# Nanobody contacts with a bacterial DUF2695 domain-containing protein

The binder covered a largely helical surface of the target, a bacterial DUF2695 domain-containing protein, where hydrophobic side chains lie among acidic ones. Nothing here was measured: every structure and every effect on binding is a prediction.

Target sequence: MPLSRELFFDLFDFLDVELEYQACQDDFLLTRTFLEEHNVDVETVRDFLEANGAYCDCEVLFNVAERFEE

Starting nanobody: EVQLVESGGGLVQPGGSLRLSCAASGGDINNGFMGWFRQAPGKEREFVAAIQANAGSIAYADSVKGRFTISADNSKNTAYLQMNSLKPEDTAVYYCAKRQRGGRFDWGQGTLVTVSS

Residues are numbered sequentially along each chain, without an antibody numbering scheme. Swaps and positions always refer to the binder. Each variant was built on the best design so far, and its swaps were carried forward only if it improved on that design.

## 1. Positions 35 and 103

The swaps were G to R at position 35 in CDR1 and G to H at position 103 in CDR3. The glycines had only grazed target F62 and E69, respectively. Predicted binding showed a loss relative to the starting design. No reliable pose emerged, perhaps because one or both sites lacked room for a large side chain.

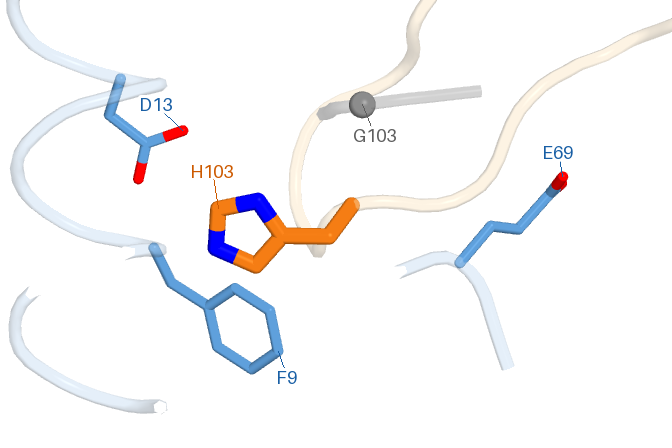
G to H at position 103 near target F9, D13 and E69, with the old side chain gray, the new one orange and target residues blue. In every panel, a dashed line is a polar contact in that particular model; the discussion ignores those that don't recur across predictions.

## 2. Positions 35, 99 and 103

G to R at position 35 was combined with R to T at position 99 and G to R at position 103. Unlike the glycines, binder R99 was well engaged, forming a salt bridge with target D16 and lying against L61 and F62. Carrying these swaps, the binder formed a weaker modelled interaction. Its placement was uncertain, and either crowding or the missing charge at position 99 could have been responsible.

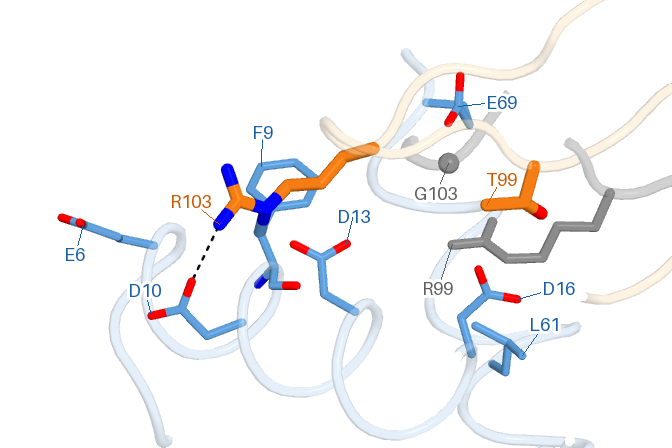
R to T at position 99 and G to R at position 103, with target D13, D16, L61 and E69.

## 3. Positions 58 and 104

This variant made I to V at position 58 in CDR2, which had no stable contact, and R to K at position 104, which brushed target E69. The interaction kept roughly its predicted strength. Both new residues stayed peripheral, which probably explains the tolerance, although binder A55 lost contact with target E20.

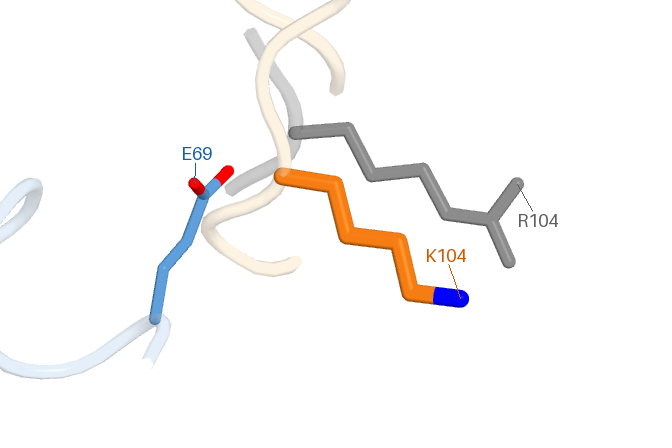
R to K at position 104 beside target E69.

## 4. Positions 55, 57 and 103

The swaps were A to S at position 55, S to N at position 57 and G to A at position 103. Binder A55 had rested on target E20, Y21 and Q22, S57 had hydrogen-bonded to the backbone of target Q22 and C24, and G103 had skimmed target E69. Predicted engagement improved greatly, and all three swaps were retained.

Binder S55 now hydrogen-bonded to the target backbone at E20, and N57 to that at L19 and E20. Binder A103 nestled against target F9, F12 and F68, while salt bridges appeared from binder K65 to target D26 and from binder R99 to target D13. A methyl group meeting aromatic rings plausibly helped, but no swap was tested alone.

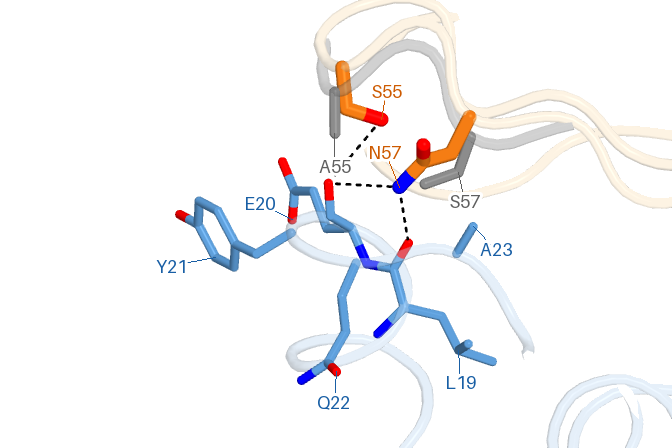
S to N at position 57 and A to S at position 55 near target L19, E20 and Q22, with the old binder laid onto the new pose.

## 5. Positions 99 and 105

R to K at position 99 accompanied F to Y at position 105. The arginine had paired with target D13 and D16, and the phenylalanine had lain against target F62, A65, E66 and E69. These swaps appeared neutral for predicted binding. Binder K99 touched target L61 and F62 without the salt bridges, while Y105 kept the ring's packing and hydrogen-bonded to the target backbone at F62 and E66. Gains and losses may have cancelled.

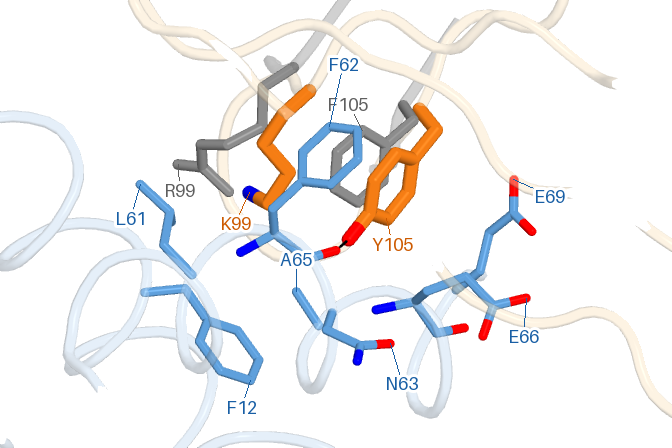
F to Y at position 105 and R to K at position 99, with target L61, F62, E66 and E69.

## 6. Positions 52 and 99

Q to R at position 52, where glutamine had leaned on target E20, was paired with R to K at position 99, again replacing the partner of target D13 and D16. The computed effect on binding was favorable, and both swaps were kept. Binder R52 formed salt bridges with target D16 and E20, while K99 lay against target L61. Since the lysine had also appeared in a neutral variant, the new charge between these acids was the likelier contributor.

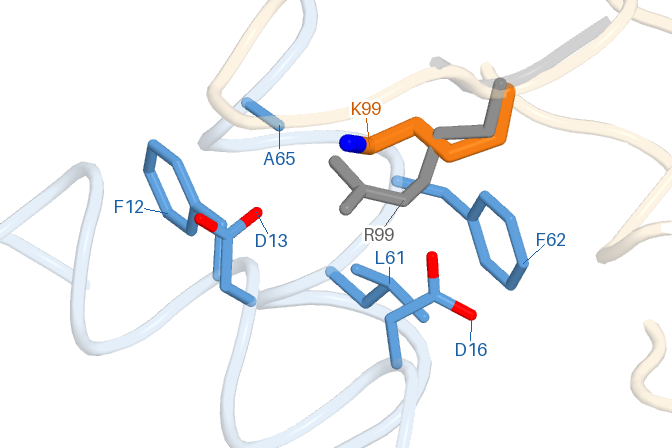
R to K at position 99 among target D13, D16, L61 and F62.

## 7. Positions 33, 55, 100 and 102

The swaps were F to W at position 33, S to V at position 55, Q to E at position 100 and G to S at position 102. In that order, the old residues had touched target L19, L61 and F62, rested on E20, grazed D16 and made a backbone hydrogen bond to D13. Predicted binding was at parity with the best design so far. Binder W33 still covered target L19 and F62, V55 reached target Y21, and S102 reached target F9. The salt bridge to target D16 passed from binder R52 to K99, suggesting an even exchange.

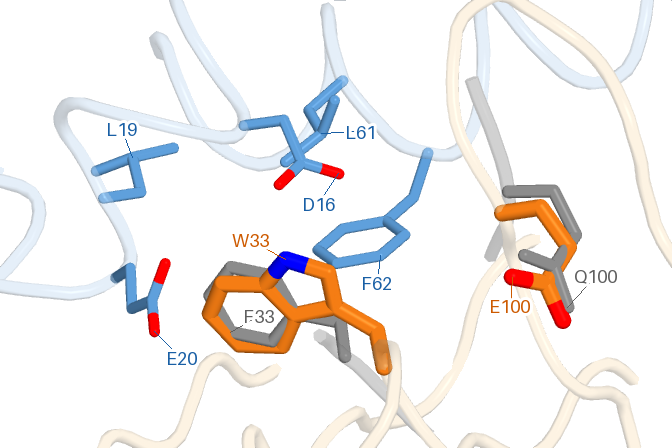
F to W at position 33 and Q to E at position 100, with target D16, L19 and F62.

## 8. Positions 103 and 105

A to L at position 103 was joined by F to Y at position 105. The alanine had sat against target F9, F12, A65 and F68, and the phenylalanine along target F62, A65, E66 and E69. The resulting binder formed a far weaker modelled interaction. Binder L103 still met the aromatic residues but exchanged target A65 for E70, and Y105 bonded as in variant 5. Because tyrosine had been tolerated there, leucine's bulk was the more probable cause.

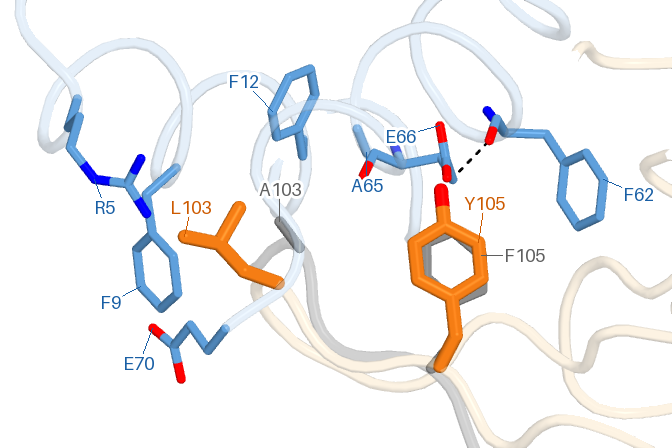
F to Y at position 105 and A to L at position 103, with target F9, F12, F62 and E66.

## 9. Positions 102 and 105

This variant made G to Q at position 102, whose backbone bonded to target D13, and F to W at position 105, whose ring spanned target F62 to E69. The interaction lost much of its predicted strength. Binder Q102 kept the backbone bond and reached target F9, but W105 touched only target F62. The larger ring may have been unable to lie along the helix.

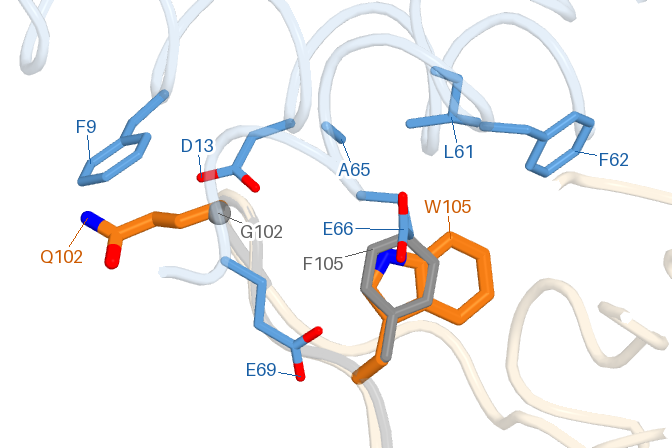
F to W at position 105 and G to Q at position 102, with target F9, D13, F62 and E66.

## 10. Positions 33, 99 and 105

The swaps were F to V at position 33, K to W at position 99 and F to R at position 105. Between them, the old residues had covered target L19, L61, F62, A65, E66 and E69. Predicted engagement was sharply reduced, and no dependable pose was found. Removing both phenylalanines plausibly stripped the hydrophobic center of its cover.

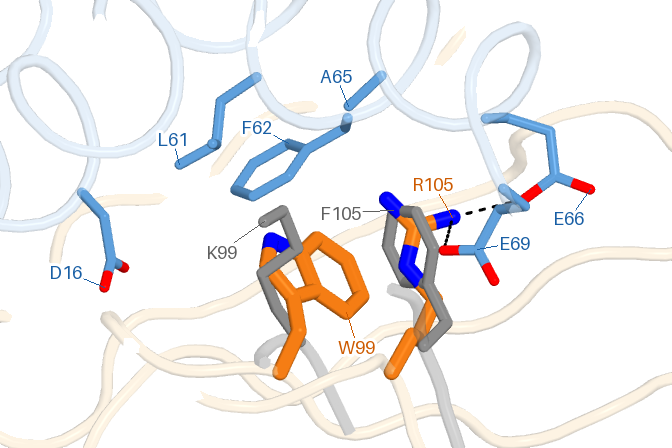
F to R at position 105 and K to W at position 99, with target L61, F62, A65 and E66.

## 11. Positions 30, 33, 57 and 58

This variant combined N to S at position 30, F to W at position 33, N to S at position 57 and I to T at position 58. Binder N30 and I58 had no lasting contacts, F33 had touched target L19, L61 and F62, and N57 had bonded to the backbone of target L19 and E20. The swaps appeared to boost predicted binding and were all carried forward.

Binder W33 lay against target D16, L19 and F62 and hydrogen-bonded to the D16 backbone, which a phenylalanine ring cannot do. Binder S57 bonded to the backbone of target E20, S55 gained a hydrogen bond to E20, and S30 and T58 made no stable contact. Tryptophan had also featured in neutral variant 7, so the benefit may have depended on the combination.

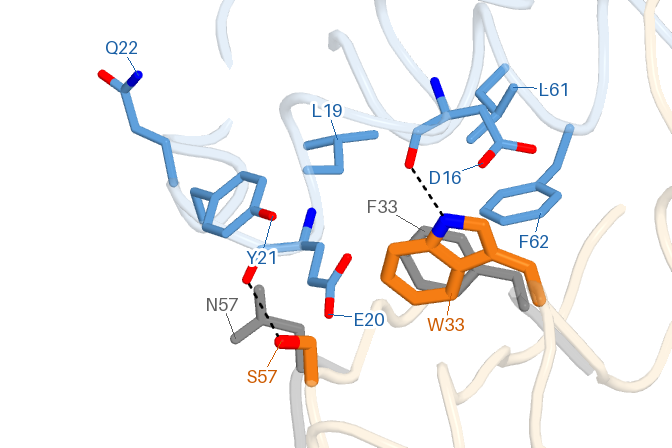
F to W at position 33 and N to S at position 57, with target D16, L19, E20 and F62.

## 12. Positions 55 and 103

S to R at position 55 replaced a hydrogen-bond partner of target E20, and A to W at position 103 replaced the methyl group against target F9, F12, A65 and F68. The computed effect was strongly unfavorable. Binder R55 formed a salt bridge with target E20, and W103 spread toward target D13, D16 and L61, leaving F68. Binder R101 lost its salt bridge to target D13, and binder D62 approached the like-charged target E59. As with leucine, bulk at position 103 may have disturbed the fit.

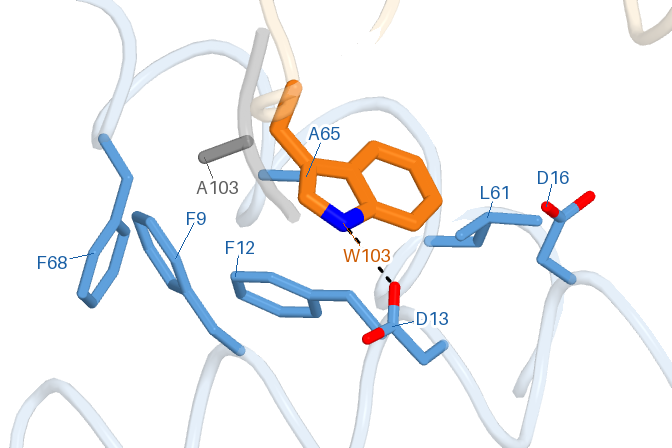
A to W at position 103 among target F9, F12, D13 and F68.

## 13. Positions 33, 52, 99 and 103

The swaps were W to R at position 33, R to G at position 52, K to R at position 99 and A to G at position 103. Respectively, the old residues had covered target L19 and F62, paired with D16 and E20, made only glancing contacts, and met F9, F12 and F68. Predicted binding showed a large loss. The binder could not be placed with confidence, probably because several anchors disappeared together.

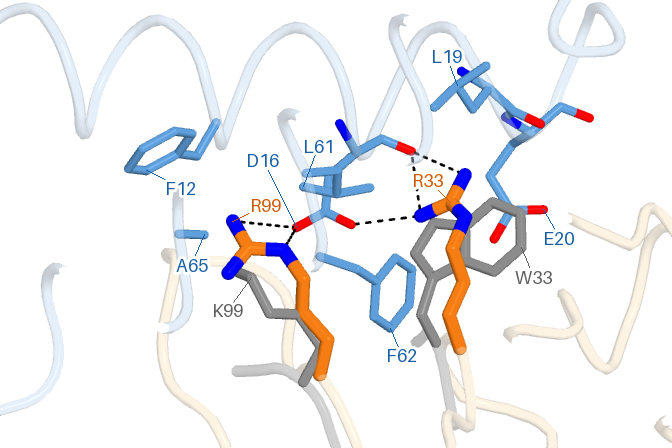
W to R at position 33 and K to R at position 99, with target D16, L19, L61 and F62.

## 14. Positions 52, 102, 104 and 105

R to M at position 52 came with G to N at position 102, R to Y at position 104 and F to L at position 105. Binder R52 had paired with target D16 and E20, G102 had bonded to target D13, R104 had been free, and F105 had touched target A65, E66 and E69. This binder formed a much weaker modelled interaction. Binder M52 could make no salt bridges, and L105 had no stable contact. These losses apparently outweighed new contacts from binder N102 to target F9 and from binder Y104 to target F62 and E66.

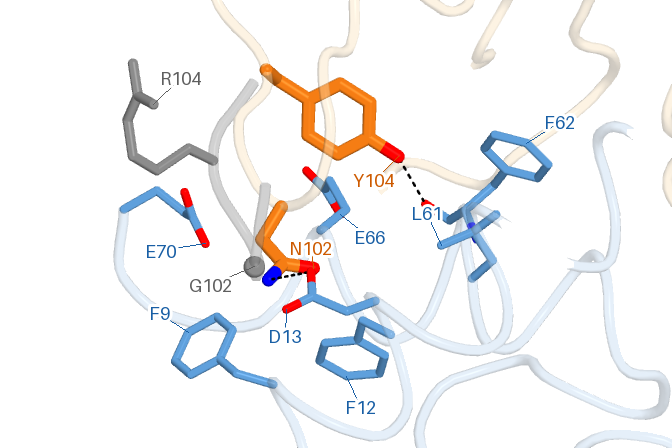
G to N at position 102 and R to Y at position 104, with target F9, D13, F62 and E66.

## 15. Positions 50, 52, 101 and 102

The swaps were A to K at position 50, R to S at position 52, R to Q at position 101 and G to A at position 102. The alanine had touched target F62, the arginines had paired with target D16, E20 and D13, and the glycine had bonded to D13. Predicted strength fell steeply. Binder S52 hydrogen-bonded to target E20 and Q101 hardly reached target D13, while K50 lay on target C58 and F62, and A102 on target F9. Positive charge had thus moved from acidic partners to a hydrophobic patch, probably a poor trade.

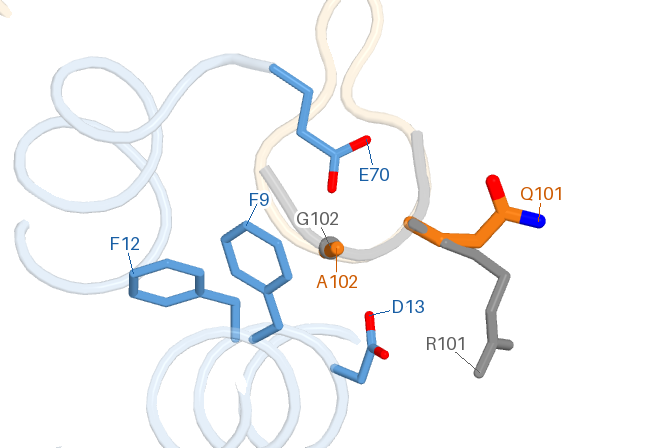
G to A at position 102 and R to Q at position 101, with target F9, F12 and D13.

## 16. Positions 33, 55, 100 and 103

This variant made W to F at position 33, S to G at position 55, Q to E at position 100 and A to R at position 103. Respectively, the old residues had bonded to target D16, bonded to E20, brushed D16 and sat against F9, F12 and F68. Predicted engagement was greatly reduced, with no trustworthy pose. Binder F33 and E100 had been tolerated earlier, so suspicion fell on the lost serine hydroxyl and on arginine at the aromatic patch.

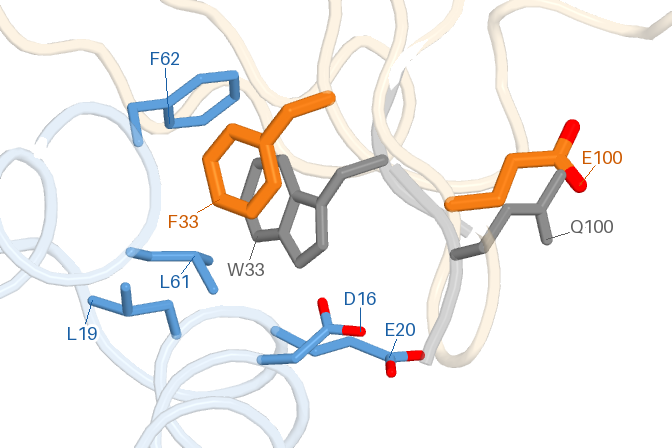
W to F at position 33 and Q to E at position 100, with target D16, L19, E20 and F62.

## 17. Positions 59 and 100

A to L at position 59, which had touched target C58, was combined with Q to Y at position 100, at the fringe of target D16. The swaps appeared to boost predicted binding, and both were retained. Binder L59 reached target L19, C58 and F62, whereas Y100 remained marginal. Fuller hydrophobic packing by leucine was the likelier explanation, and the gain came despite binder W33 losing its contacts with target D16.

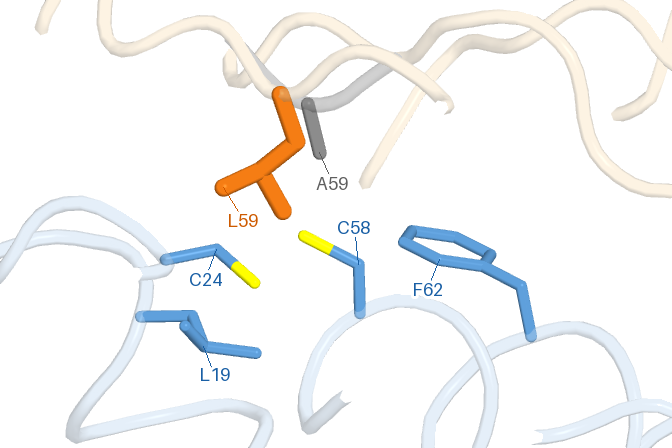
A to L at position 59 beside target L19, C24, C58 and F62.

## 18. Positions 59, 99 and 105

The swaps were L to A at position 59, K to E at position 99 and F to L at position 105. The leucine had covered target L19, C58 and F62, the lysine L61 and F62, and the phenylalanine A65, E66 and E69. The computed effect was highly unfavorable, and the pose was unresolved. Reduced packing and an added negative charge facing an acidic surface may both have contributed.

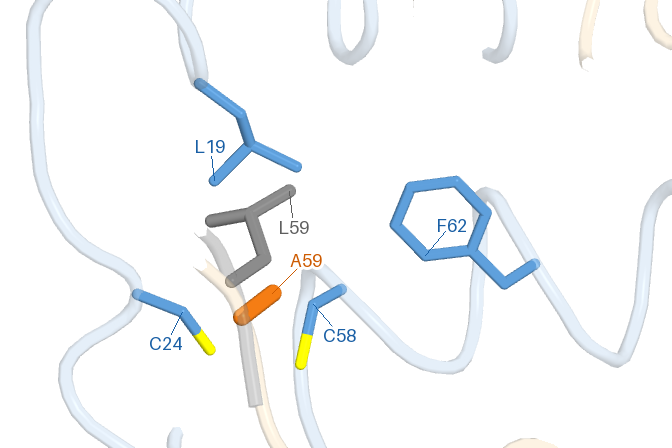
L to A at position 59 beside target L19, C24, C58 and F62.

## The final design and the target's preferences

Variant 17 was the best overall, combining the swaps retained from variants 4, 6, 11 and 17. Its interface was modelled with confidence, and its predicted binding was far better than that of the start.

Final nanobody: EVQLVESGGGLVQPGGSLRLSCAASGGDISNGWMGWFRQAPGKEREFVAAIRANSGSTLYADSVKGRFTISADNSKNTAYLQMNSLKPEDTAVYYCAKKYRGARFDWGQGTLVTVSS

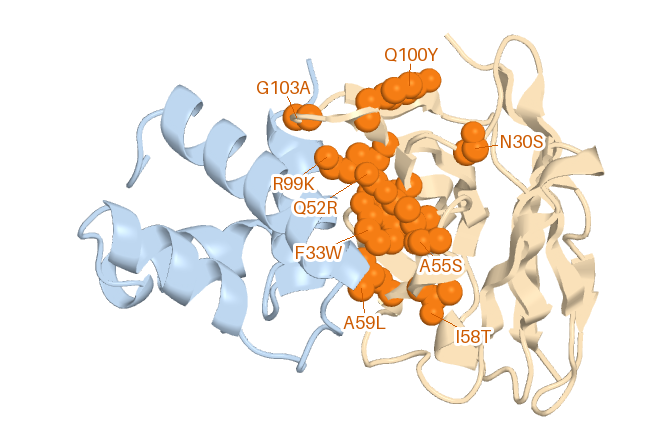
The final complex, with the target pale blue, the binder pale orange and side chains that differ from the start as orange spheres.

The predictions favored hydrophobic cover over target L19, C58 and F62, supplied by an aromatic residue at position 33 and leucine at position 59, supported by binder F37, F47 and A50. Position 105 suited phenylalanine or tyrosine along target A65, E66 and E69, and position 103 suited alanine against target F9 and F68. Around this center, they favored arginine at position 52 for target D16 and E20, arginine at position 101 for target D13, small polar residues at positions 55 and 57 for target E20, and lysine or arginine at position 99.

Because swaps always came in groups, the warnings are inferences. The predictions argued against large residues at position 103, arginine at position 35, removing the charge at position 52, an acid at position 99, and leucine, arginine or tryptophan at position 105. Extra contacts did not by themselves improve predicted binding, and the favored designs matched both size and charge to each site.